Scientist: The target is the ribosomal processing cysteine protease Prp from Enterococcaceae: MIKAEFFRKEADRIVSFEMSGHADFAESGSDIVCAAASVLAMNVVNSIEELAGYQPIVDIDDGYLFVEILSDLSDKQIEITDILMNSLYIGLRDIEKEYNIYIRVK

The starting antibody Fv, with heavy (HC) and light (LC) chains each numbered sequentially, is: VH: QVQLVQSGAEVKKPGASVKVSCKGSGYKNDSLVIHWVRQAPGQRLEWIGEITVYEGITRYNQKFKGRVTLTVDISASTAYMELSSLRSEDTAVYYCARLEHKHKVLDIWGQGTLVTVSS VL: DVVMTQSPLSLPVTPGEPASISCRSSQSVLDDWGDTYLNWYLQKPGQSPQLLIYGISKRFSGVPDRFSGSGSGTDFTLKISRVEAEDVGVYYCMQRLDGLWTFGQGTKVEIK

Backbone model:
Amino acid sequence: MIKAEFFRKEADRIVSFEMSGHADFAESGSDIVCAAASVLAMNVVNSIEELAGYQPIVDIDDGYLFVEILSDLSDKQIEITDILMNSLYIGLRDIEKEYNIYIRVK
Amino acid sequence: QVQLVQSGAEVKKPGASVKVSCKGSGYKNDSLVIHWVRQAPGQRLEWIGEITVYEGITRYNQKFKGRVTLTVDISASTAYMELSSLRSEDTAVYYCARLEHKHKVLDIWGQGTLVTVSS
Amino acid sequence: DVVMTQSPLSLPVTPGEPASISCRSSQSVLDDWGDTYLNWYLQKPGQSPQLLIYGISKRFSGVPDRFSGSGSGTDFTLKISRVEAEDVGVYYCMQRLDGLWTFGQGTKVEIK
Repeated sequence: MIKAEFFRKEADRIVSFEMSGHADFAESGSDIVCAAASVLAMNVVNSIEELAGYQPIVDIDDGYLFVEILSDLSDKQIEITDILMNSLYIGLRDIEKEYNIYIRVK
Repeated sequence: QVQLVQSGAEVKKPGASVKVSCKGSGYKNDSLVIHWVRQAPGQRLEWIGEITVYEGITRYNQKFKGRVTLTVDISASTAYMELSSLRSEDTAVYYCARLEHKHKVLDIWGQGTLVTVSS
Repeated sequence: DVVMTQSPLSLPVTPGEPASISCRSSQSVLDDWGDTYLNWYLQKPGQSPQLLIYGISKRFSGVPDRFSGSGSGTDFTLKISRVEAEDVGVYYCMQRLDGLWTFGQGTKVEIK
């Protein structure tokens, strides 16, 4: 099962997220869920760099991803980052609705 | 290699404050949360609190509410713990430690700082 | 607060013999994800604590095979299959439910 956890500061602003676990690769549905969640998460990391203009703090290992925003962002960078983080949250929640035995989002 | 090096021993009078430093070899990319733990003579380890390096979000043990302040100076790669209104019961060795995020463990510890509170 | 209770508090052992340390929590330490962050630390004389076991039973990097952890619910155990001279020190269990970290009293292991 994939665990995705979002951490929030005041006004529900997402400041970091953590994603861990592997779907059993013997399960057809679990492979699709793992691929979808991984692409969505990496797309957010890449989009923060390309669209918000900074590299977030990334800790990556086998079956593990943690991403945190920087502390001294401009107002524009904060706005873009928050949109991207919420887009990730929405996408993972939508996957969870269909595949809740393979992924949980908190 | 990642190391946490703490400031030297302190002797304080009751009612004073102490500020212990914890210098890392680099908080960039490697140390995202710093915890503080103390050990009074002959006593168990006691968690004081934690601070997120980049966001500055703190969480404290309620036992220390209002007396402890955790801060980080990212440019100096140094975390600080300040404890105010010192009492003799605050005599302890104070440790900083790095959280390893994947397993939620304290994998790297500072050498400890002895704080002695006496009249 | 979750209270962690260790027994025994003092454990003199003969080198080469097994040792067993019990840790009991005052309530379940299972988190909302179904995980248990029950860890064991060793503090050797004059040193800072060092991690031995995490997640009840997983050995940290570089920890010898003679160390093993087990348990469930509120009852947890650290075992040393054959105690060596370098294993002396104080062993602490620890939990972090809801981000509130508490340690056991410690078990002092020493060579008799």

Colleague: All structures here are computed models, and all binding outcomes are predictions drawn from them.

Scientist: What does HC Y54N + LC W33D do, in CDR-H2 and CDR-L1?

Colleague: Predicted binding is about the same, so the start remains the incumbent. HC 54 trades contacts with target I57 and S71 for a hydrogen bond to E68. LC 33 gives up broad packing across target K3, A4, E5, R104 and K106, keeping K3 and forming salt bridges to the last two. Gains and losses may cancel.

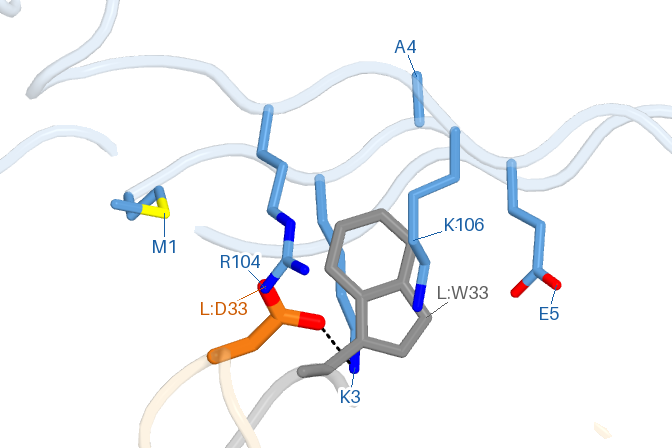
LC W33D beside target K3, E5, R104 and K106, with the old side chain gray, the new orange and target residues blue. Only one of the repeated predictions is pictured each time, with dashes for its possible hydrogen bonds; the text goes by what most predictions agree on, which may be fewer bonds.

Scientist: And HC K104N + LC D35G, in CDR-H3 and CDR-L1?

Colleague: Predicted binding is far weaker. HC K104 pairs with target E18, and LC D35 with target K3. Neutral replacements cannot keep those salt bridges, a likely cause, though the mutant has no reliable pose.

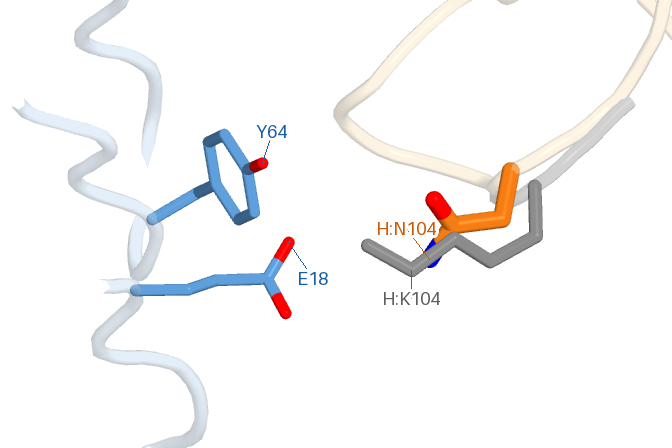
HC K104N overlaid on the incumbent's pose, near target E18 and Y64.

Scientist: What about HC H101D + LC D32R, in the same loops?

Colleague: Much weaker binding is predicted, with uncertain placement. HC H101 rests against target F66, while LC D32 grazes target K106. Aspartate may suit the aromatic ring poorly, and arginine may repel the lysine.

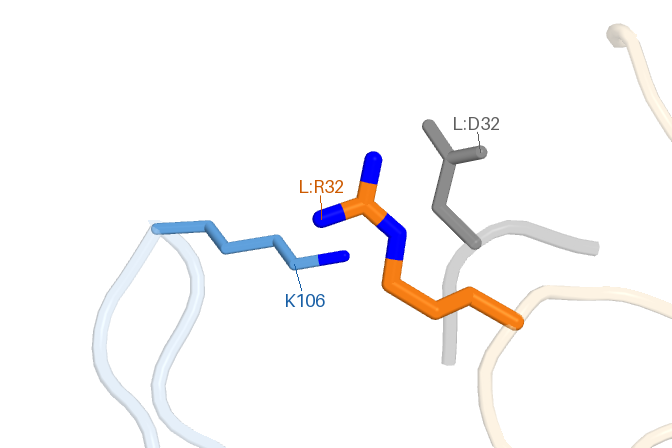
LC D32R overlaid on the incumbent's pose, near target K106.

Scientist: How does HC K102L + LC D35L fare?

Colleague: It is far weaker in predicted binding. In CDR-H3, HC K102 normally forms a salt bridge with target D61, hydrogen-bonds to the D62 backbone and lies against Y64. The new contacts are uncertain, but leucines can supply neither those polar bonds nor the bridge to target K3.

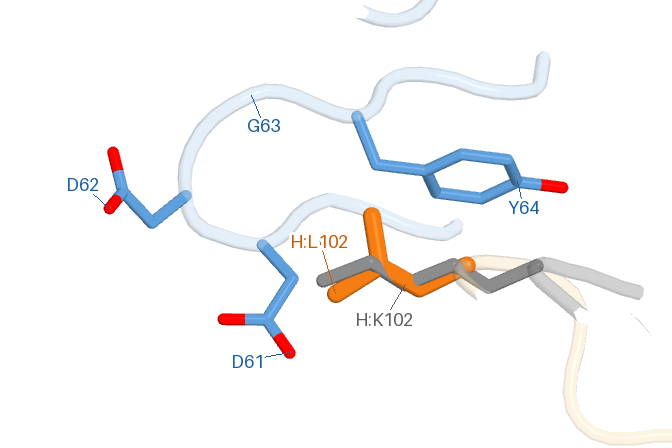
HC K102L beside target D61, D62 and Y64.

Scientist: What happens with HC H101R + LC W33D?

Colleague: Predicted binding is essentially unchanged, and the incumbent stays. HC R101 meets target F66 as histidine does. LC D33 again exchanges broad packing for salt bridges to target R104 and K106, perhaps offsetting some of the loss.

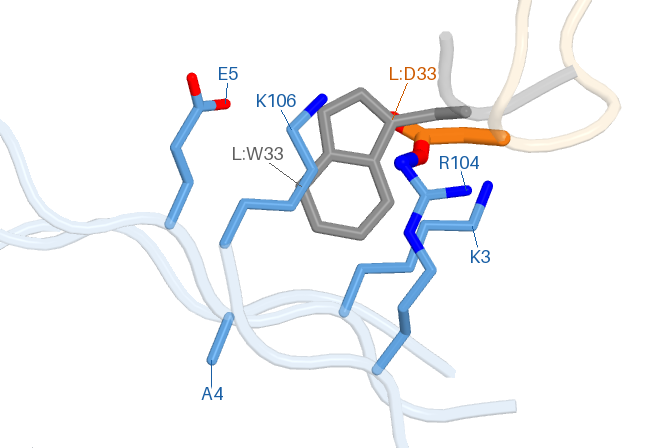
LC W33D among target K3, A4, E5, R104 and K106.

Scientist: And HC E55W + HC K102V, in CDR-H2 and CDR-H3?

Colleague: Binding is predicted to be weaker, with no dependable pose. Tryptophan cannot keep the salt bridge from HC E55 to target K9, nor valine the one to target D61. Either loss could contribute.

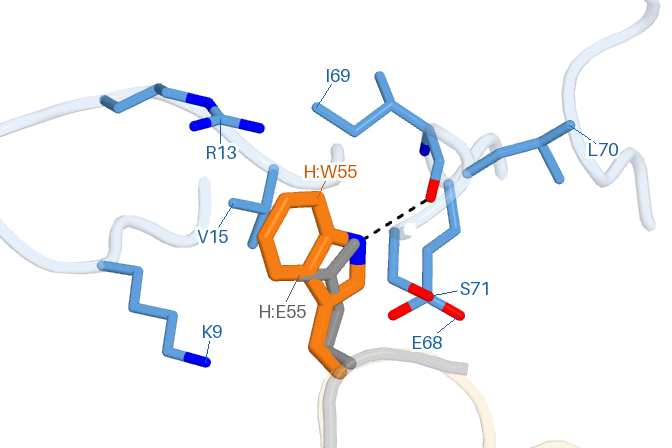
HC E55W near target K9, V15, E68 and I69.

Scientist: What of HC H101R + LC W33F?

Colleague: Predicted binding is stronger, making this the incumbent. HC R101 retains target F66. LC F33 loses tryptophan's hydrogen bond to target E5 and its A4 contact but still covers K3, E5, R104 and K106. Neighboring LC D32 gains contacts with the last two. Only LC 33 differs from HC H101R + LC W33D, suggesting that a ring against these long side chains serves better than an acid.

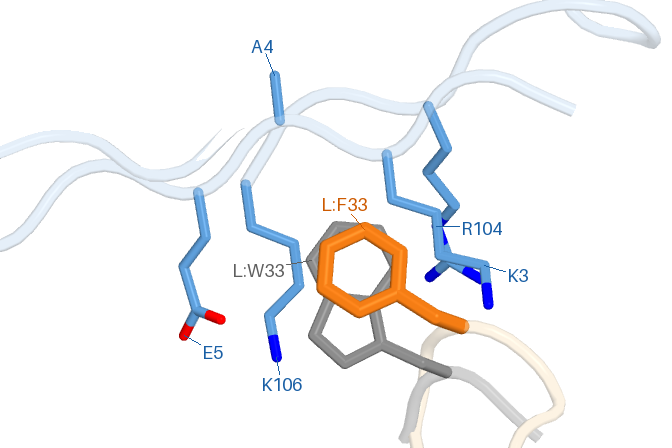
LC W33F against target K3, E5, R104 and K106.

Scientist: From there, what does HC R101E + LC D35Q do?

Colleague: Predicted binding becomes far weaker, and the pose is unresolved. An acid again replaces the residue facing target F66, while the charge pairing with target K3 disappears. Their effects cannot be separated.

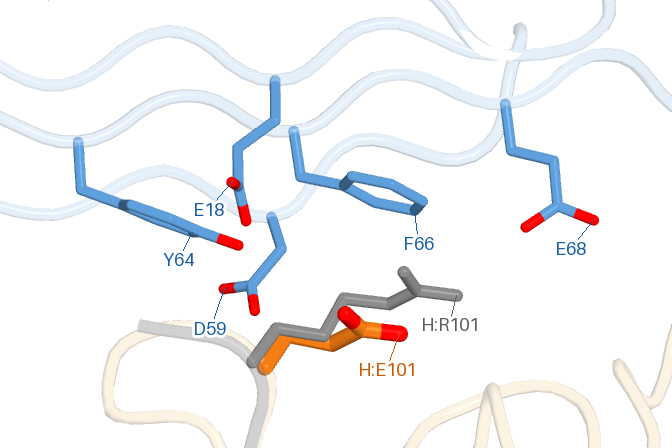
HC R101E near target E18, D59, F66 and E68.

Scientist: How about HC D30S + LC F33D, in CDR-H1 and CDR-L1?

Colleague: The prediction is weaker binding. HC 30 only brushes target I57 either way. LC D33 forms salt bridges to target R104 and K106 but sheds most of the ring's packing, the likelier cause.

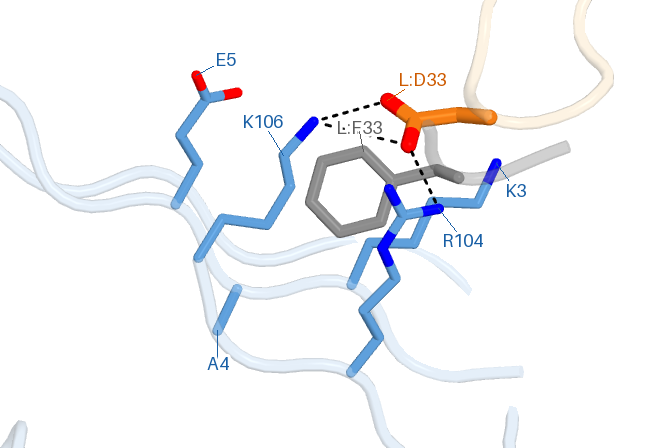
LC F33D beside target K3, E5, R104 and K106.

Scientist: And HC N29R + LC D35N, in those same loops?

Colleague: Weaker binding is predicted. HC 29 goes from no steady contact to skimming target I57. LC N35 reduces the salt bridge with target K3 to a hydrogen bond, and HC E55 loses its bridge to target K9. The lost charge pairs may be responsible.

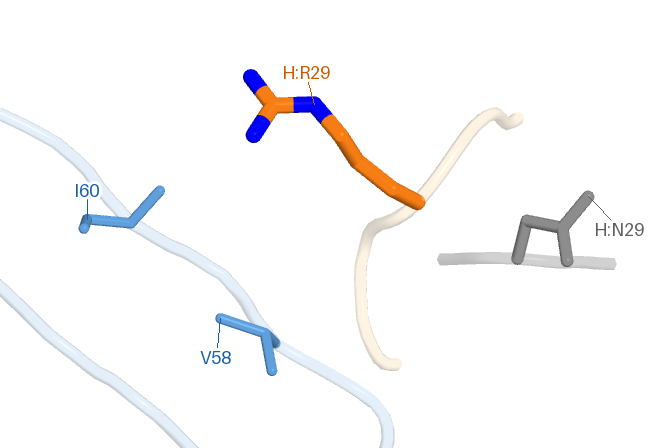
HC N29R near target V58 and I60, with the old binder overlaid on the new pose.

Scientist: What comes of HC E55Y + HC R101W?

Colleague: Predicted binding is much weaker. The acid pairing with target K9 and the arginine against target F66 both give way to bulky rings. These may fit poorly, but there is no trustworthy pose to show it.

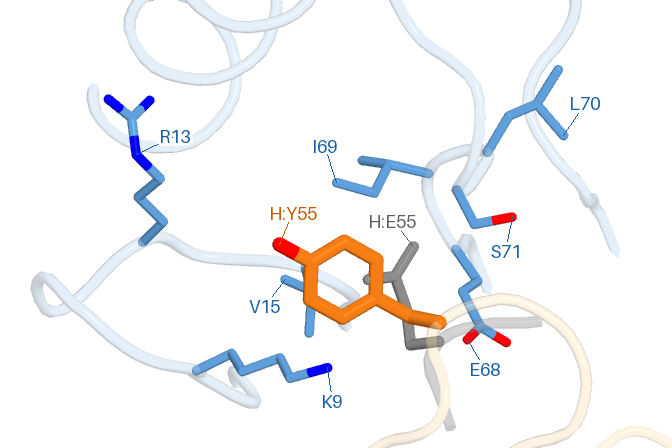
HC E55Y near target K9, V15, E68 and I69.

Scientist: And HC N29W + HC K102T?

Colleague: This mutant's predicted binding is far weaker, its placement unclear. HC N29 has no steady contact to lose, so suspicion falls on threonine, which is short and lacks the charge to pair with target D61.

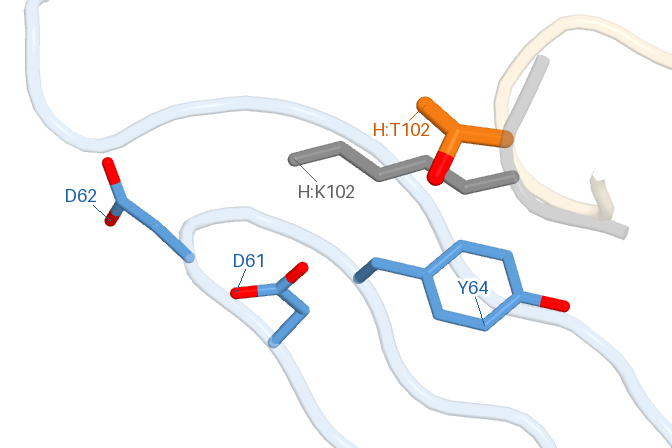
HC K102T beside target D61, D62 and Y64.

Scientist: What does HC Y54N + LC F33W give?

Colleague: Stronger predicted binding, and a new incumbent. HC N54 keeps tyrosine's contact with target I57, adds E68 and hydrogen-bonds to the I69 backbone. The restored LC W33 covers the same residues as phenylalanine. The small amide may suit this loop edge, but the larger ring could also contribute.

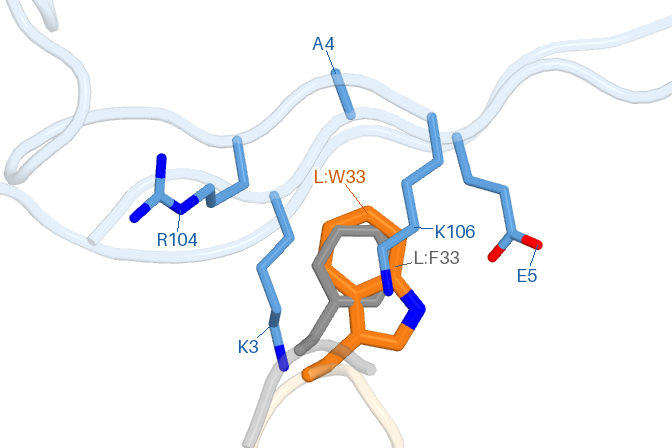
LC F33W against target K3, E5, R104 and K106.

Scientist: How does HC D30S + HC E55I compare with that?

Colleague: Predicted binding is stronger, so both mutations join the incumbent. HC I55 forfeits the salt bridge to target K9 but keeps a backbone hydrogen bond to it and nestles against V15, E68 and S71. HC 30 stays peripheral, while HC S31 gains a hydrogen bond to target D59. Removing two acids near target E68 plausibly eases repulsion, though neither mutation can take sole credit.

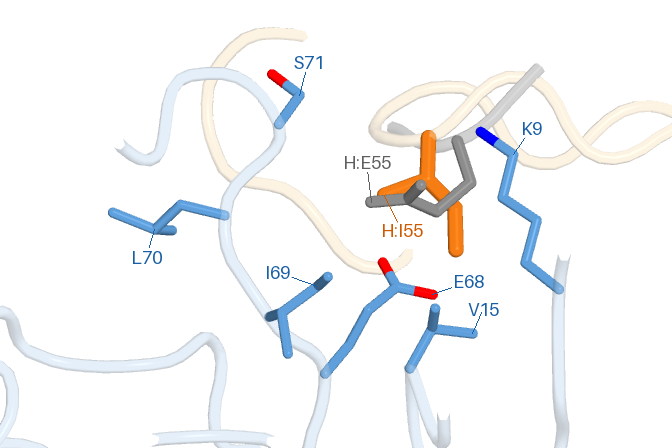
HC E55I among target K9, V15, E68 and S71.

Scientist: What about HC S30F + LC W33E?

Colleague: Far weaker binding is predicted. HC F30 still hardly reaches the target, and HC S31 loses its bond to target D59. Of tryptophan's partners, LC E33 keeps only target K3, apparently with no salt bridges to compensate.

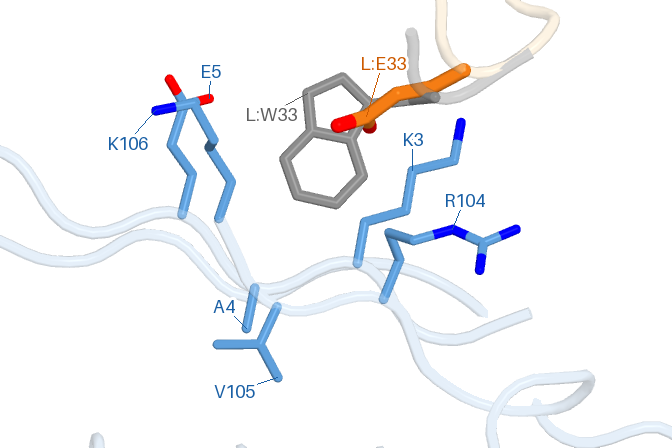
LC W33E beside target K3, E5, R104 and K106.

Scientist: And HC S31L + LC W33D?

Colleague: Predicted binding comes out weaker. HC L31 touches more of the target, including I57 and E68, but cannot hydrogen-bond to D59. LC D33 loses most of the ring's packing and replaces LC D32 as the partner of target K106. New contacts from HC K28 and HC N29 seem insufficient to compensate.

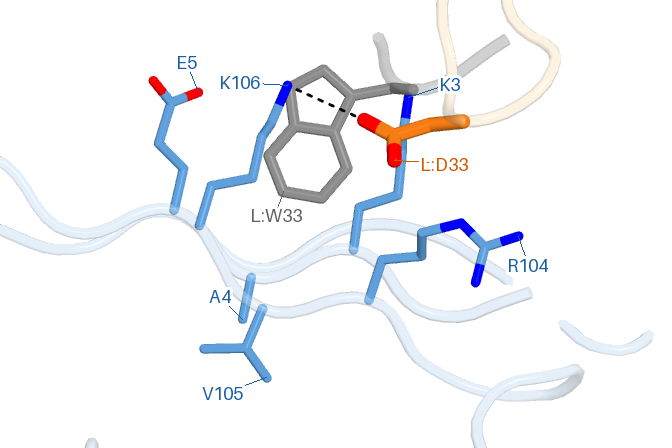
LC W33D near target K3, E5, R104 and K106.

Scientist: Which design ranks best overall?

Colleague: HC D30S + HC Y54N + HC E55I + HC H101R, with far stronger predicted binding than the start and a confidently modeled interface: VH: QVQLVQSGAEVKKPGASVKVSCKGSGYKNSSLVIHWVRQAPGQRLEWIGEITVNIGITRYNQKFKGRVTLTVDISASTAYMELSSLRSEDTAVYYCARLERKHKVLDIWGQGTLVTVSS VL: DVVMTQSPLSLPVTPGEPASISCRSSQSVLDDWGDTYLNWYLQKPGQSPQLLIYGISKRFSGVPDRFSGSGSGTDFTLKISRVEAEDVGVYYCMQRLDGLWTFGQGTKVEIK

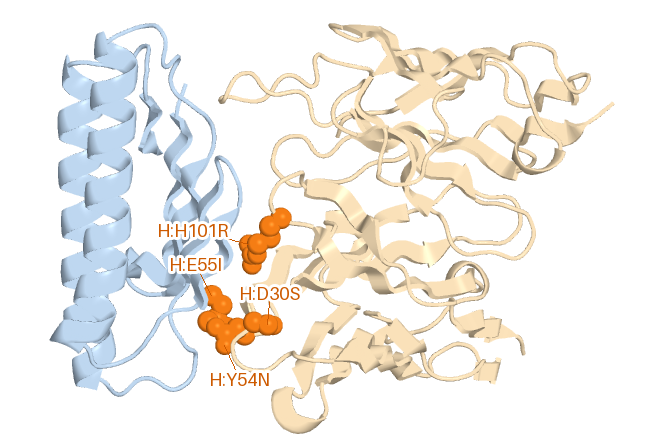
The final complex, with the target pale blue, the binder pale orange and side chains differing from the start as orange spheres.

Scientist: So what does this target want from a binder?

Colleague: The predictions favor matched charges: lysines at HC 102 and HC 104 for target D61 and E18, and aspartates at LC 35 and LC 32 for target K3 and K106. They favor an aromatic ring at LC 33 across the target's strands, and arginine at HC 101 against target F66. Around target E68 and D59, they prefer uncharged residues: asparagine at HC 54, isoleucine at HC 55 and serines at HC 30 and HC 31.

They disfavor removing those matched charges, putting an acid at HC 101, or trading the LC 33 ring for an acid, which at best ties. Mutants with large rings at HC 55 also fare poorly. Because the mutations come in pairs, most of these single-position preferences remain inferences.